Mutational analysis of a minibinder against phosphoribosylaminoimidazole carboxylase

The target is phosphoribosylaminoimidazole carboxylase from Treponema denticola.

Target sequence: MRPLVIILMGSSSDMGHAEKIASELKTFGIEYAIRIGSAHKTAEHVVSMLKEYEALDRPKLYITIAGRSNALSGFVDGFVKGATIACPPPSDSFAGADIYSSLRMPSGISPALVLEPKNAALLAARIFSLYDKEIADSVKSYMESNAQKIIEDDSKLKR

Starting minibinder sequence: MSIREKLRKNREIIKEVIARLDEDKRRIANFFFRDAEFYLQNGFSDEYIEDAVGGLKRVLERNGFPEEVKRLFS

Folding the sequences together gives this model.
Amino acid sequence: MRPLVIILMGSSSDMGHAEKIASELKTFGIEYAIRIGSAHKTAEHVVSMLKEYEALDRPKLYITIAGRSNALSGFVDGFVKGATIACPPPSDSFAGADIYSSLRMPSGISPALVLEPKNAALLAARIFSLYDKEIADSVKSYMESNAQKIIEDDSKLKR
Amino acid sequence: MSIREKLRKNREIIKEVIARLDEDKRRIANFFFRDAEFYLQNGFSDEYIEDAVGGLKRVLERNGFPEEVKRLFS
């Protein structure tokens, strides 16, 4: 069964961030959906959406994009059976304690936190690679390509 | 009265109101209430508590308890 990643953003203003994640998922051959929903403002809409995705007979993973309190990642993680990855957008208030709301969670709530959108997609790919051969091969190729580029770049300096 | 004082004072009443919601709405309300209490107990700023309480207030208001919200949080 083909894996599906649901990219859920709290506001359409985060579309660019969502698209960076989606673009990287596409390079791993992972199907995705981009959705909008706010845990605080549209909680019932989000729950309805999550129920629909959870009813699909497919491996699923959720990537959430929300700034400040990062309530969306905890909210989603508490409603779904699969993994949730918080990938909050860059924030003007990132210098403060905002990051701790993405790290400190109540008991029973365990979203991962990955700040770089391409790395959030990579983590999703790594999770699916545990049981999907084609995705596992794509992750292996990605890692080999990165290693080869570093070695090649170094050889240019030594020579 | 601060949001922290309102949560502490009204804790049991909040639980009673939440218990009157249908199952899905009760899960939503309990999620925000649990977050609000977690933030209160772990030294988070009022902004985090108010965000969680905002979610709790909205689900209660939309599902038959607007007067209770006014009494508990106004």

Every structure and outcome described here is a computational prediction, not a measurement.

Trial 1 applies Y48G to the starting design, which is the first template, or best design so far. In helix 3, binder Tyr48 rests against target Ser69 and Ser101 and hydrogen-bonds to the backbone of Ala97. All told, the variant is predicted to bind about as well as the template, which is retained. Gly48 makes no lasting contact, but binder Tyr39 now engages target Ser101, perhaps compensating for the missing ring.

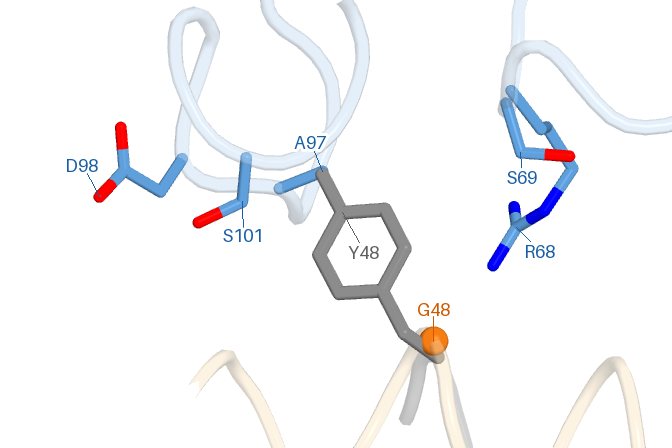
Y48G beside target Ser69, Ala97 and Ser101, with the old side chain gray, the new one orange and target residues blue. In every panel, a dashed line is a polar contact in that particular model; the discussion ignores those that don't recur across predictions.

Trial 2 pairs I28F with D51A. Binder Ile28, in helix 2, lies against target Ala43, Glu44, Val47 and Phe75; binder Asp51, in helix 3, touches target Ser69 and bonds through its own backbone to His40. It would seem that the pair leaves predicted affinity far lower, and it is discarded. No reliable pose emerges. A phenyl ring may crowd the site that isoleucine fills, but the loss of aspartate could also be responsible.

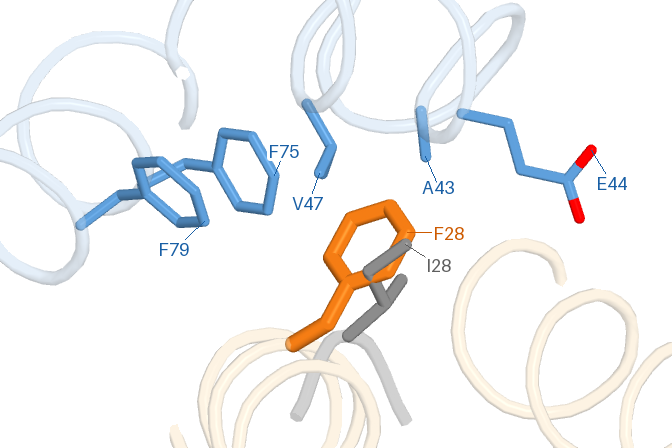
I28F among target Ala43, Glu44, Val47, Phe75 and Phe79.

Trial 3 introduces R34Y in helix 2 and R62Y in helix 3. Binder Arg34 touches target Pro106, and binder Arg62 hydrogen-bonds to the backbone of target Lys41. As a variant of the template, this is predicted to be a far weaker binder, and it is dropped. The complex is too uncertain to yield contacts, although rigid, neutral rings may substitute poorly for flexible, charged side chains.

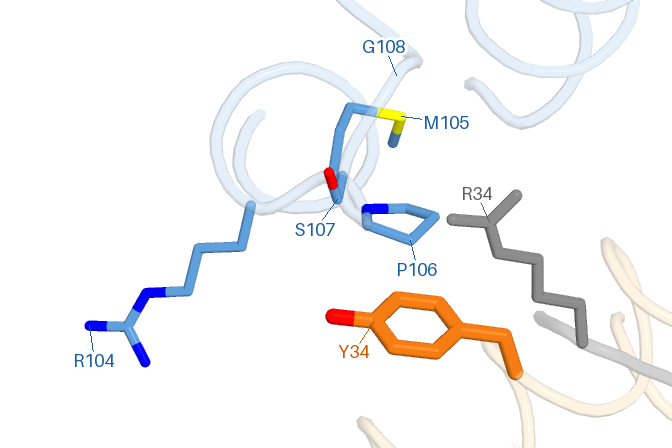
R34Y near target Arg104, Met105 and Pro106.

Trial 4 combines K25S and G43D. Binder Lys25, in helix 2, leans on target Glu44, while the binder's loop residue Gly43 has no steady partner. In simulations of the complex, the variant is predicted to bind about as favorably as the template, which stays. Neither new residue holds a contact. Hydrogen bonds gained elsewhere, to target His40, Arg68 and Asn70, may offset the reduced contact with Glu44.

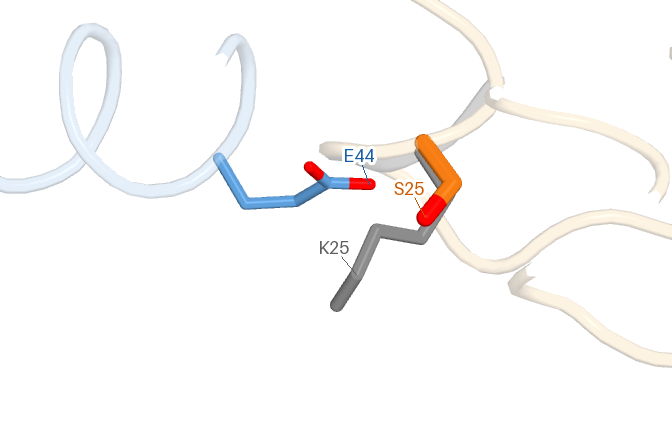
K25S beside target Glu44.

Trial 5 makes R27L and D51Q. Binder Arg27, in helix 2, lies against target Phe79, and binder Asp51 meets target His40 and Ser69. For this variant, predicted binding deteriorates, so the template stands. Without a dependable pose, the cause is unclear. Both replacements of Asp51 accompany a loss, but neither is made alone.

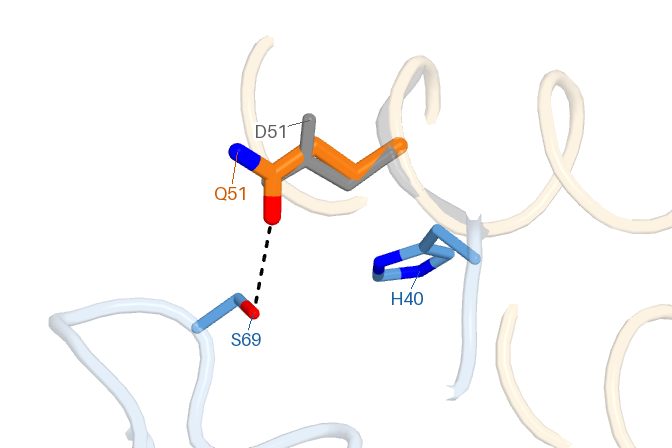
D51Q beside target His40 and Ser69.

Trial 6 places D24E and F32L in helix 2. Binder Asp24 forms a salt bridge with target Lys51, and binder Phe32 contacts target Ala39 and His40. All told, the variant is predicted to bind more strongly, and it becomes the template. Glu24 keeps the bridge and Leu32 still touches His40. Binder Lys25 gains a salt bridge to target Glu44, Arg27 a hydrogen bond to the target's Gly78 backbone, and Ile28 a contact with target Phe79, although some contacts elsewhere lapse. A longer acid and a smaller hydrophobic residue may together let the helix settle more snugly.

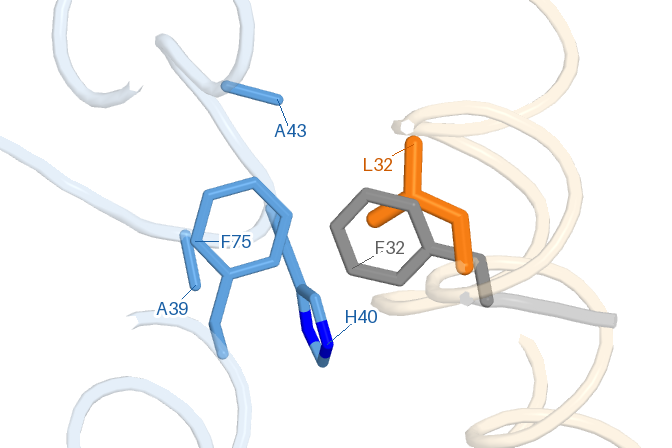
F32L among target Ala39, His40, Ala43 and Phe75.

Trial 7 comprises K15E, Q41N and F44Y. Binder Lys15 in helix 1 and Gln41 in helix 2 lack steady contacts, while Phe44, in a binder loop, rests on target Tyr100 and Ser101. It would seem that the mutations leave predicted affinity higher, and all three enter the template. Glu15 and Asn41 remain unengaged, and Tyr44 only grazes Ser101, so the contacts do not explain the gain.

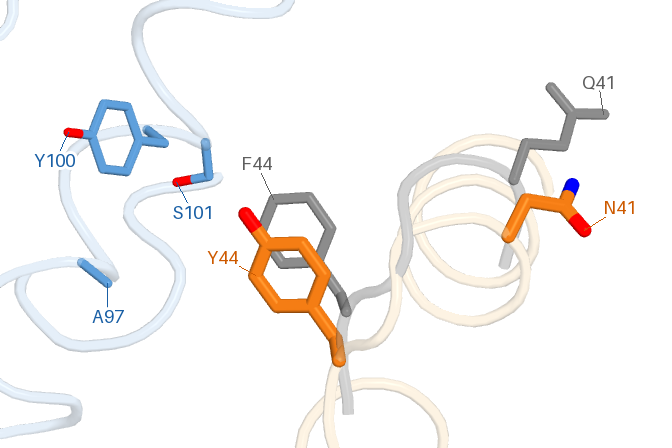
F44Y and Q41N with target Ala97, Tyr100 and Ser101.

Trial 8 makes D35Q in helix 2, with A52Y and V59N in helix 3. Binder Asp35 hydrogen-bonds to target His40, Ala52 sits against that histidine, and Val59 brushes target Glu44. As a variant of the template, this is expected to be a far weaker binder, and it is rejected. No trustworthy pose results. Removing a charge and adding bulk around His40 could plausibly disrupt the fit.

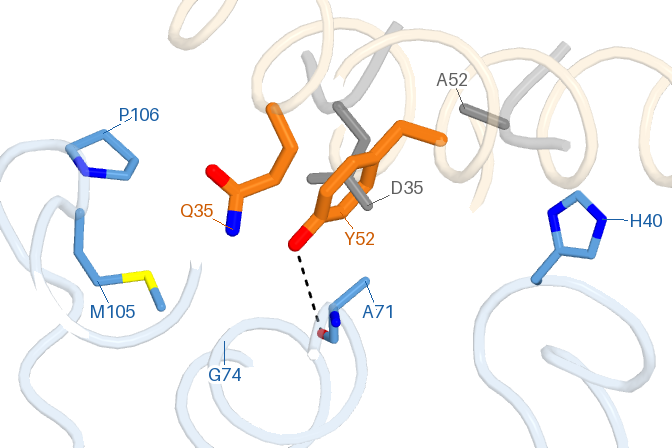
D35Q and A52Y with target His40, Ala71, Gly74, Met105 and Pro106.

Trial 9 tests D22N, at a binder loop position with no steady target contact. In simulations, the variant is expected to bind about as favorably as the template and is not adopted. Asn22 also lacks a partner, which probably explains why its charge matters little, even though contacts with target Ala97, Tyr100 and Pro106 appear elsewhere.

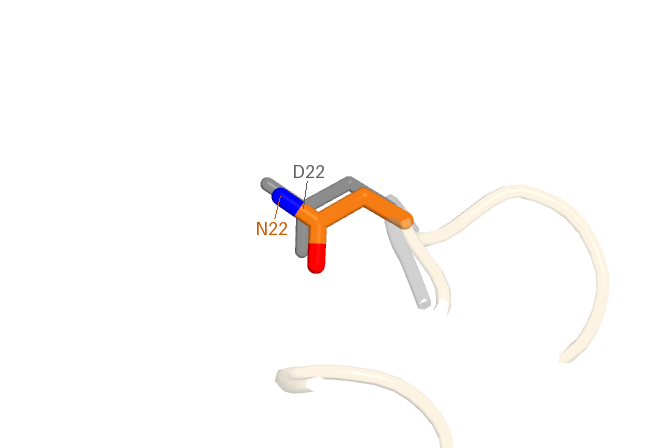
D22N, with no target residue near enough to draw.

Trial 10 combines Y44F, Y48Q and R62K. The binder's loop residue Tyr44 grazes target Ser101; in helix 3, Tyr48 lies against target Arg68, Ser69 and Phe94, and Arg62 forms a salt bridge with target Glu44. For this variant, binding is predicted to deteriorate, and the template is kept. Phe44 rests on target Tyr100 and Ser101, but Gln48 and Lys62 make only glancing contacts. Reduced aromatic packing at 48 and the lost bridge may both contribute.

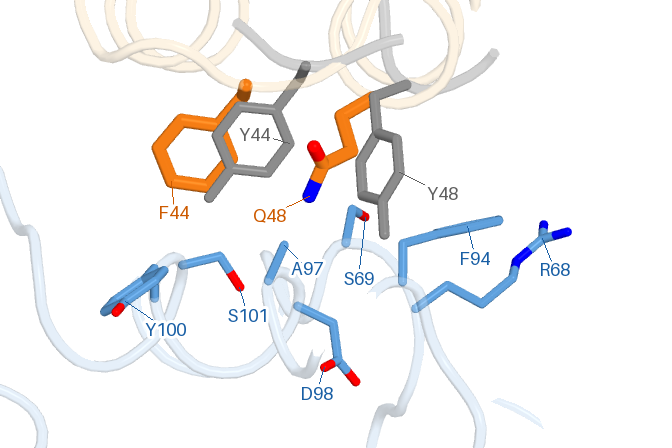
Y48Q and Y44F with target Arg68, Ser69, Phe94, Tyr100 and Ser101.

Trial 11 pairs Y39M with A52H. Binder Tyr39, in helix 2, touches target His40 and hydrogen-bonds to Ser69; binder Ala52 also abuts His40. All told, the variant is predicted to bind far more weakly and is discarded. Met39 scarcely reaches target Ala71, while His52 bonds to target His40 and presses on Asn70 and Ala71. The pose shifts and binder Asp35 loses its bond to His40, suggesting that the new contacts displace a more favorable arrangement.

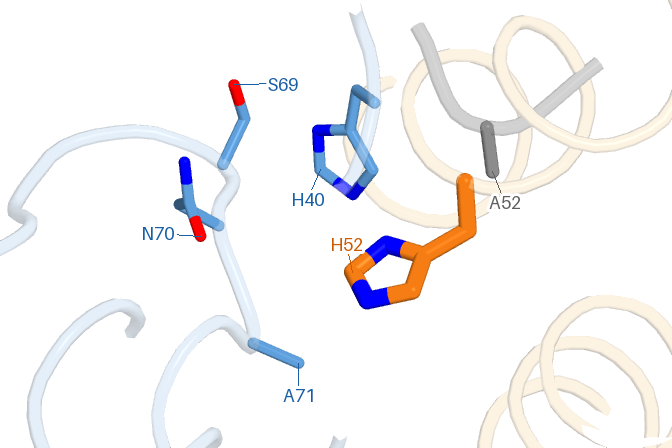
A52H among target His40, Ser69, Asn70 and Ala71.

Trial 12 alters helix 3 with Y48E, E61I and R62K. Binder Tyr48 contacts target Arg68, Ser69 and Phe94, binder Glu61 has no steady partner, and Arg62 pairs with target Glu44. It would seem that the mutations leave computed affinity lower, and none is kept. Lys62 preserves the salt bridge and Ile61 stays unengaged, but Glu48 touches only Phe94. Diminished packing is a possible cause, though it is not isolated.

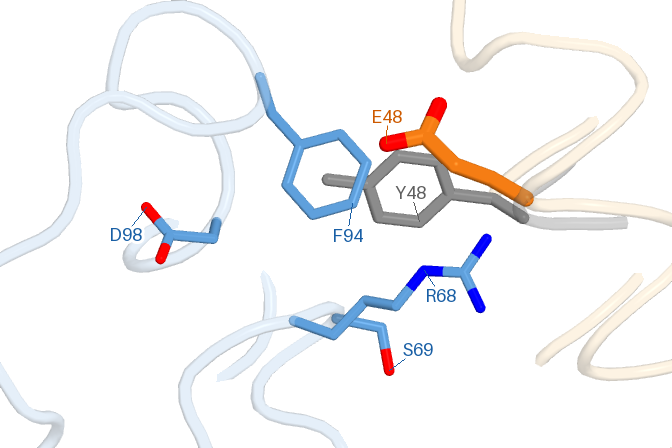
Y48E with target Arg68, Ser69, Phe94 and Asp98.

Trial 13 joins K25S to Y48E, replacing the binder lysine that pairs with target Glu44 and the tyrosine lying on target Arg68, Ser69 and Phe94. As a variant of the template, this is predicted to be a far weaker binder, and it is dropped. Glu48 gains a salt bridge to Arg68, but Ser25 makes no contact and binder Asn63 also releases Glu44. Serine may cost more here than in trial 4 because Lys25 now supplies a salt bridge, although Y48E may share responsibility.

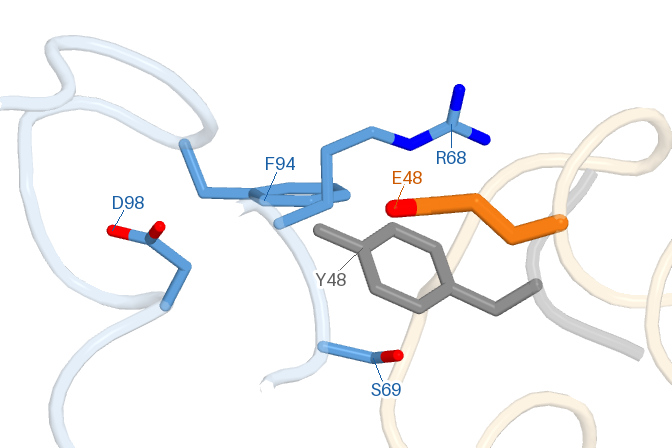
Y48E beside target Arg68, Ser69 and Phe94.

Trial 14 makes E24D, Y39G and A52S. Binder Glu24 touches target Val47 and pairs with Lys51, binder Tyr39 contacts target His40 and Ser69, and binder Ala52 adjoins His40. In simulations, the variant is predicted to bind less favorably than the template, which remains. Asp24 keeps the bridge and Ser52 the histidine contact, but Gly39 has no steady partner. The pose shifts, as in trial 11, so Tyr39, Ala52 or both may help to orient the binder.

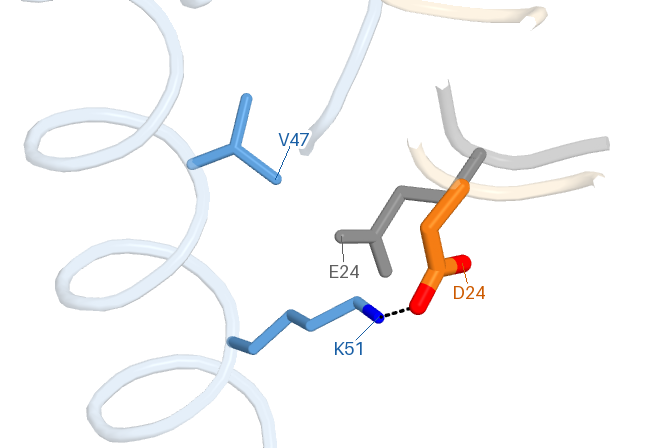
E24D beside target Val47 and Lys51.

Trial 15 tests F33L in helix 2, where binder Phe33 makes no lasting target contact. For this variant, predicted binding persists essentially unchanged, and the template is retained. Leu33 is likewise unengaged. Contacts gained elsewhere may balance a lost salt bridge between binder Glu47 and target Arg68.

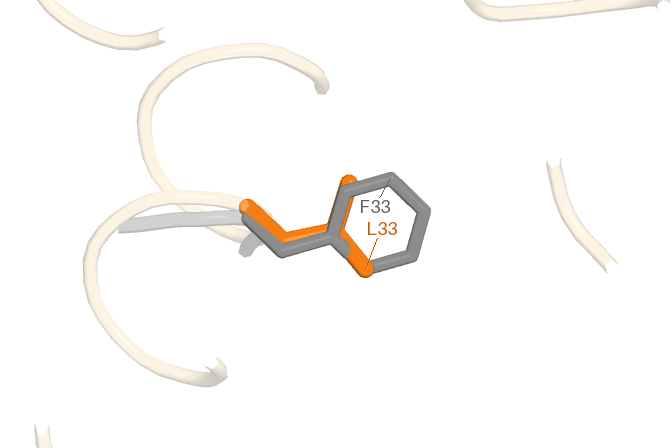
F33L, with no target residue close enough to show.

Trial 16 tests D35E in helix 2, where binder Asp35 hydrogen-bonds to target His40. All told, the variant is predicted to bind more strongly, and it becomes the template. Glu35 keeps the bond and also lies against the histidine. Binder Leu32 and Tyr39 leave His40, Leu32 meets target Phe75, and binder Phe38 reaches target Met105 and Pro106. The extra methylene may let the acid hold His40 while neighboring side chains settle onto nonpolar surfaces.

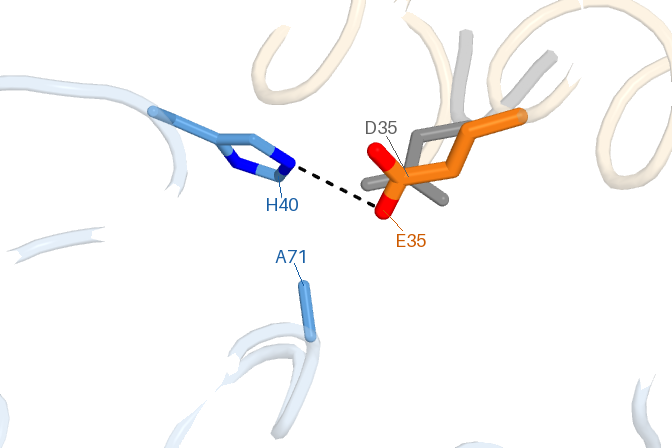
D35E beside target His40 and Ala71.

Trial 17 combines R27K, Y44F and A52L. Binder Arg27 rests on target Phe79, Tyr44 touches target Ser101, and Ala52 just reaches target His40. It would seem that the mutations leave predicted affinity far lower, and they are rejected. Lys27 keeps Phe79, Phe44 meets target Tyr100 and Leu52 presses on His40. However, binder Phe31 loses target Phe79 and Ile109, and binder Leu32 loses target Phe75. Bulk at 52 may unseat helix 2, though the other mutations cannot be excluded.

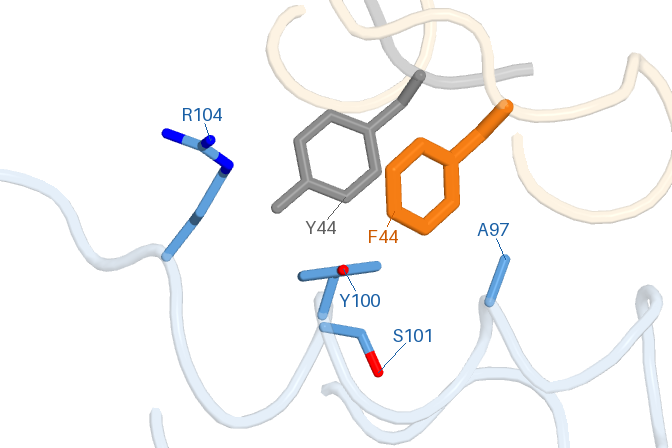
Y44F with target Ala97, Tyr100, Ser101 and Arg104.

Trial 18 tests F31M in helix 2, where binder Phe31 nestles among target Gly74, Phe75, Phe79 and Ile109. As a variant of the template, F31M is predicted to be a weaker binder and is not kept. Met31 contacts only target Phe75 and Gly78, and binder Ile28 loses Phe79. A flexible thioether probably covers this hydrophobic patch less well than a broad aromatic ring.

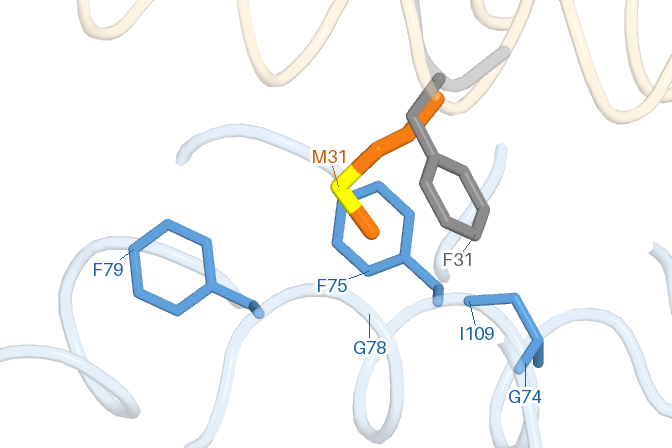
F31M among target Gly74, Phe75, Gly78, Phe79 and Ile109.

Trial 19 makes V17L, E24D and Y48E. Binder Val17, in helix 1, has no steady contact, Glu24 pairs with target Lys51, and Tyr48 now rests on target Ser69 and Ser101. In simulations, the variant is predicted to bind about as favorably as the template, which stands. Leu17 stays unengaged, Asp24 keeps the bridge and Glu48 touches Ser69. A new bond from binder Tyr44 to the target's Arg104 backbone may offset reduced packing by binder Ile28 and Phe31. As in trial 1, Tyr48 appears replaceable when it is not lying against target Arg68 and Phe94.

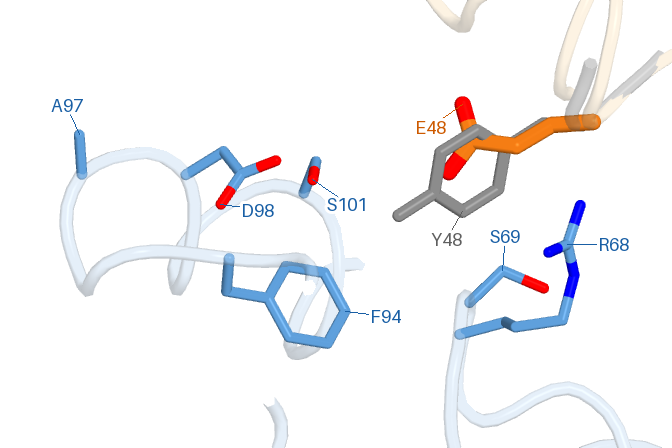
Y48E with target Arg68, Ser69, Phe94 and Ser101.

The best design is that of trial 16, carrying K15E, D24E, F32L, D35E, Q41N and F44Y. It is predicted to bind far better than the starting design, with moderate confidence in the modelled interface.

Final sequence: MSIREKLRKNREIIEEVIARLDEEKRRIANFLFREAEFYLNNGYSDEYIEDAVGGLKRVLERNGFPEEVKRLFS

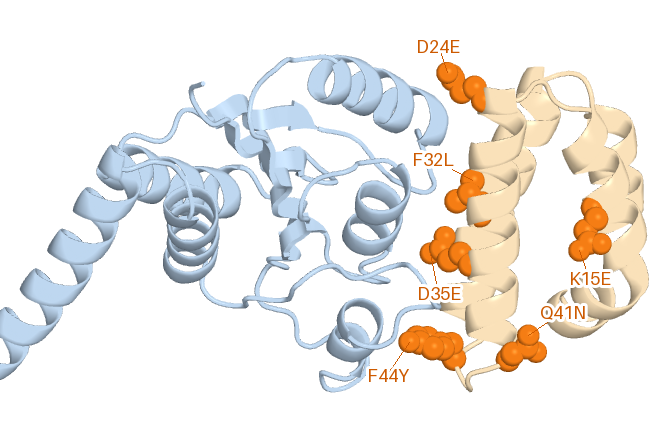
The whole final complex, with the target pale blue, the binder pale orange and side chains that differ from the start as orange spheres.

The predictions favor a binder whose helix 2 presents a hydrophobic face, with Ile28, Phe31 and Leu32 covering the target patch around Phe75 and Phe79, and binder Phe38 lying on the target loop from Arg104 to Pro106. The clearest preferences, each isolated by a single mutation, are phenylalanine over methionine at 31 and glutamate over aspartate at 35, opposite target His40. Complementary charges surround this face: a binder acid at 24 meets target Lys51, binder Lys25 and Arg62 meet target Glu44, and binder Glu47 and Asp51 meet target Arg68.

The predictions disfavor enlarging binder Ala52 or replacing Tyr39, Asp51, Arg27 or Arg62, although all of this evidence comes from combined mutations, as does a caution against phenylalanine at 28. Binder position 48 tolerates change only in some settings, while conservative changes at 22 and 33 make little difference. Above all, a new contact is not expected to improve binding if it disturbs the fit around target His40 or the hydrophobic patch beside it.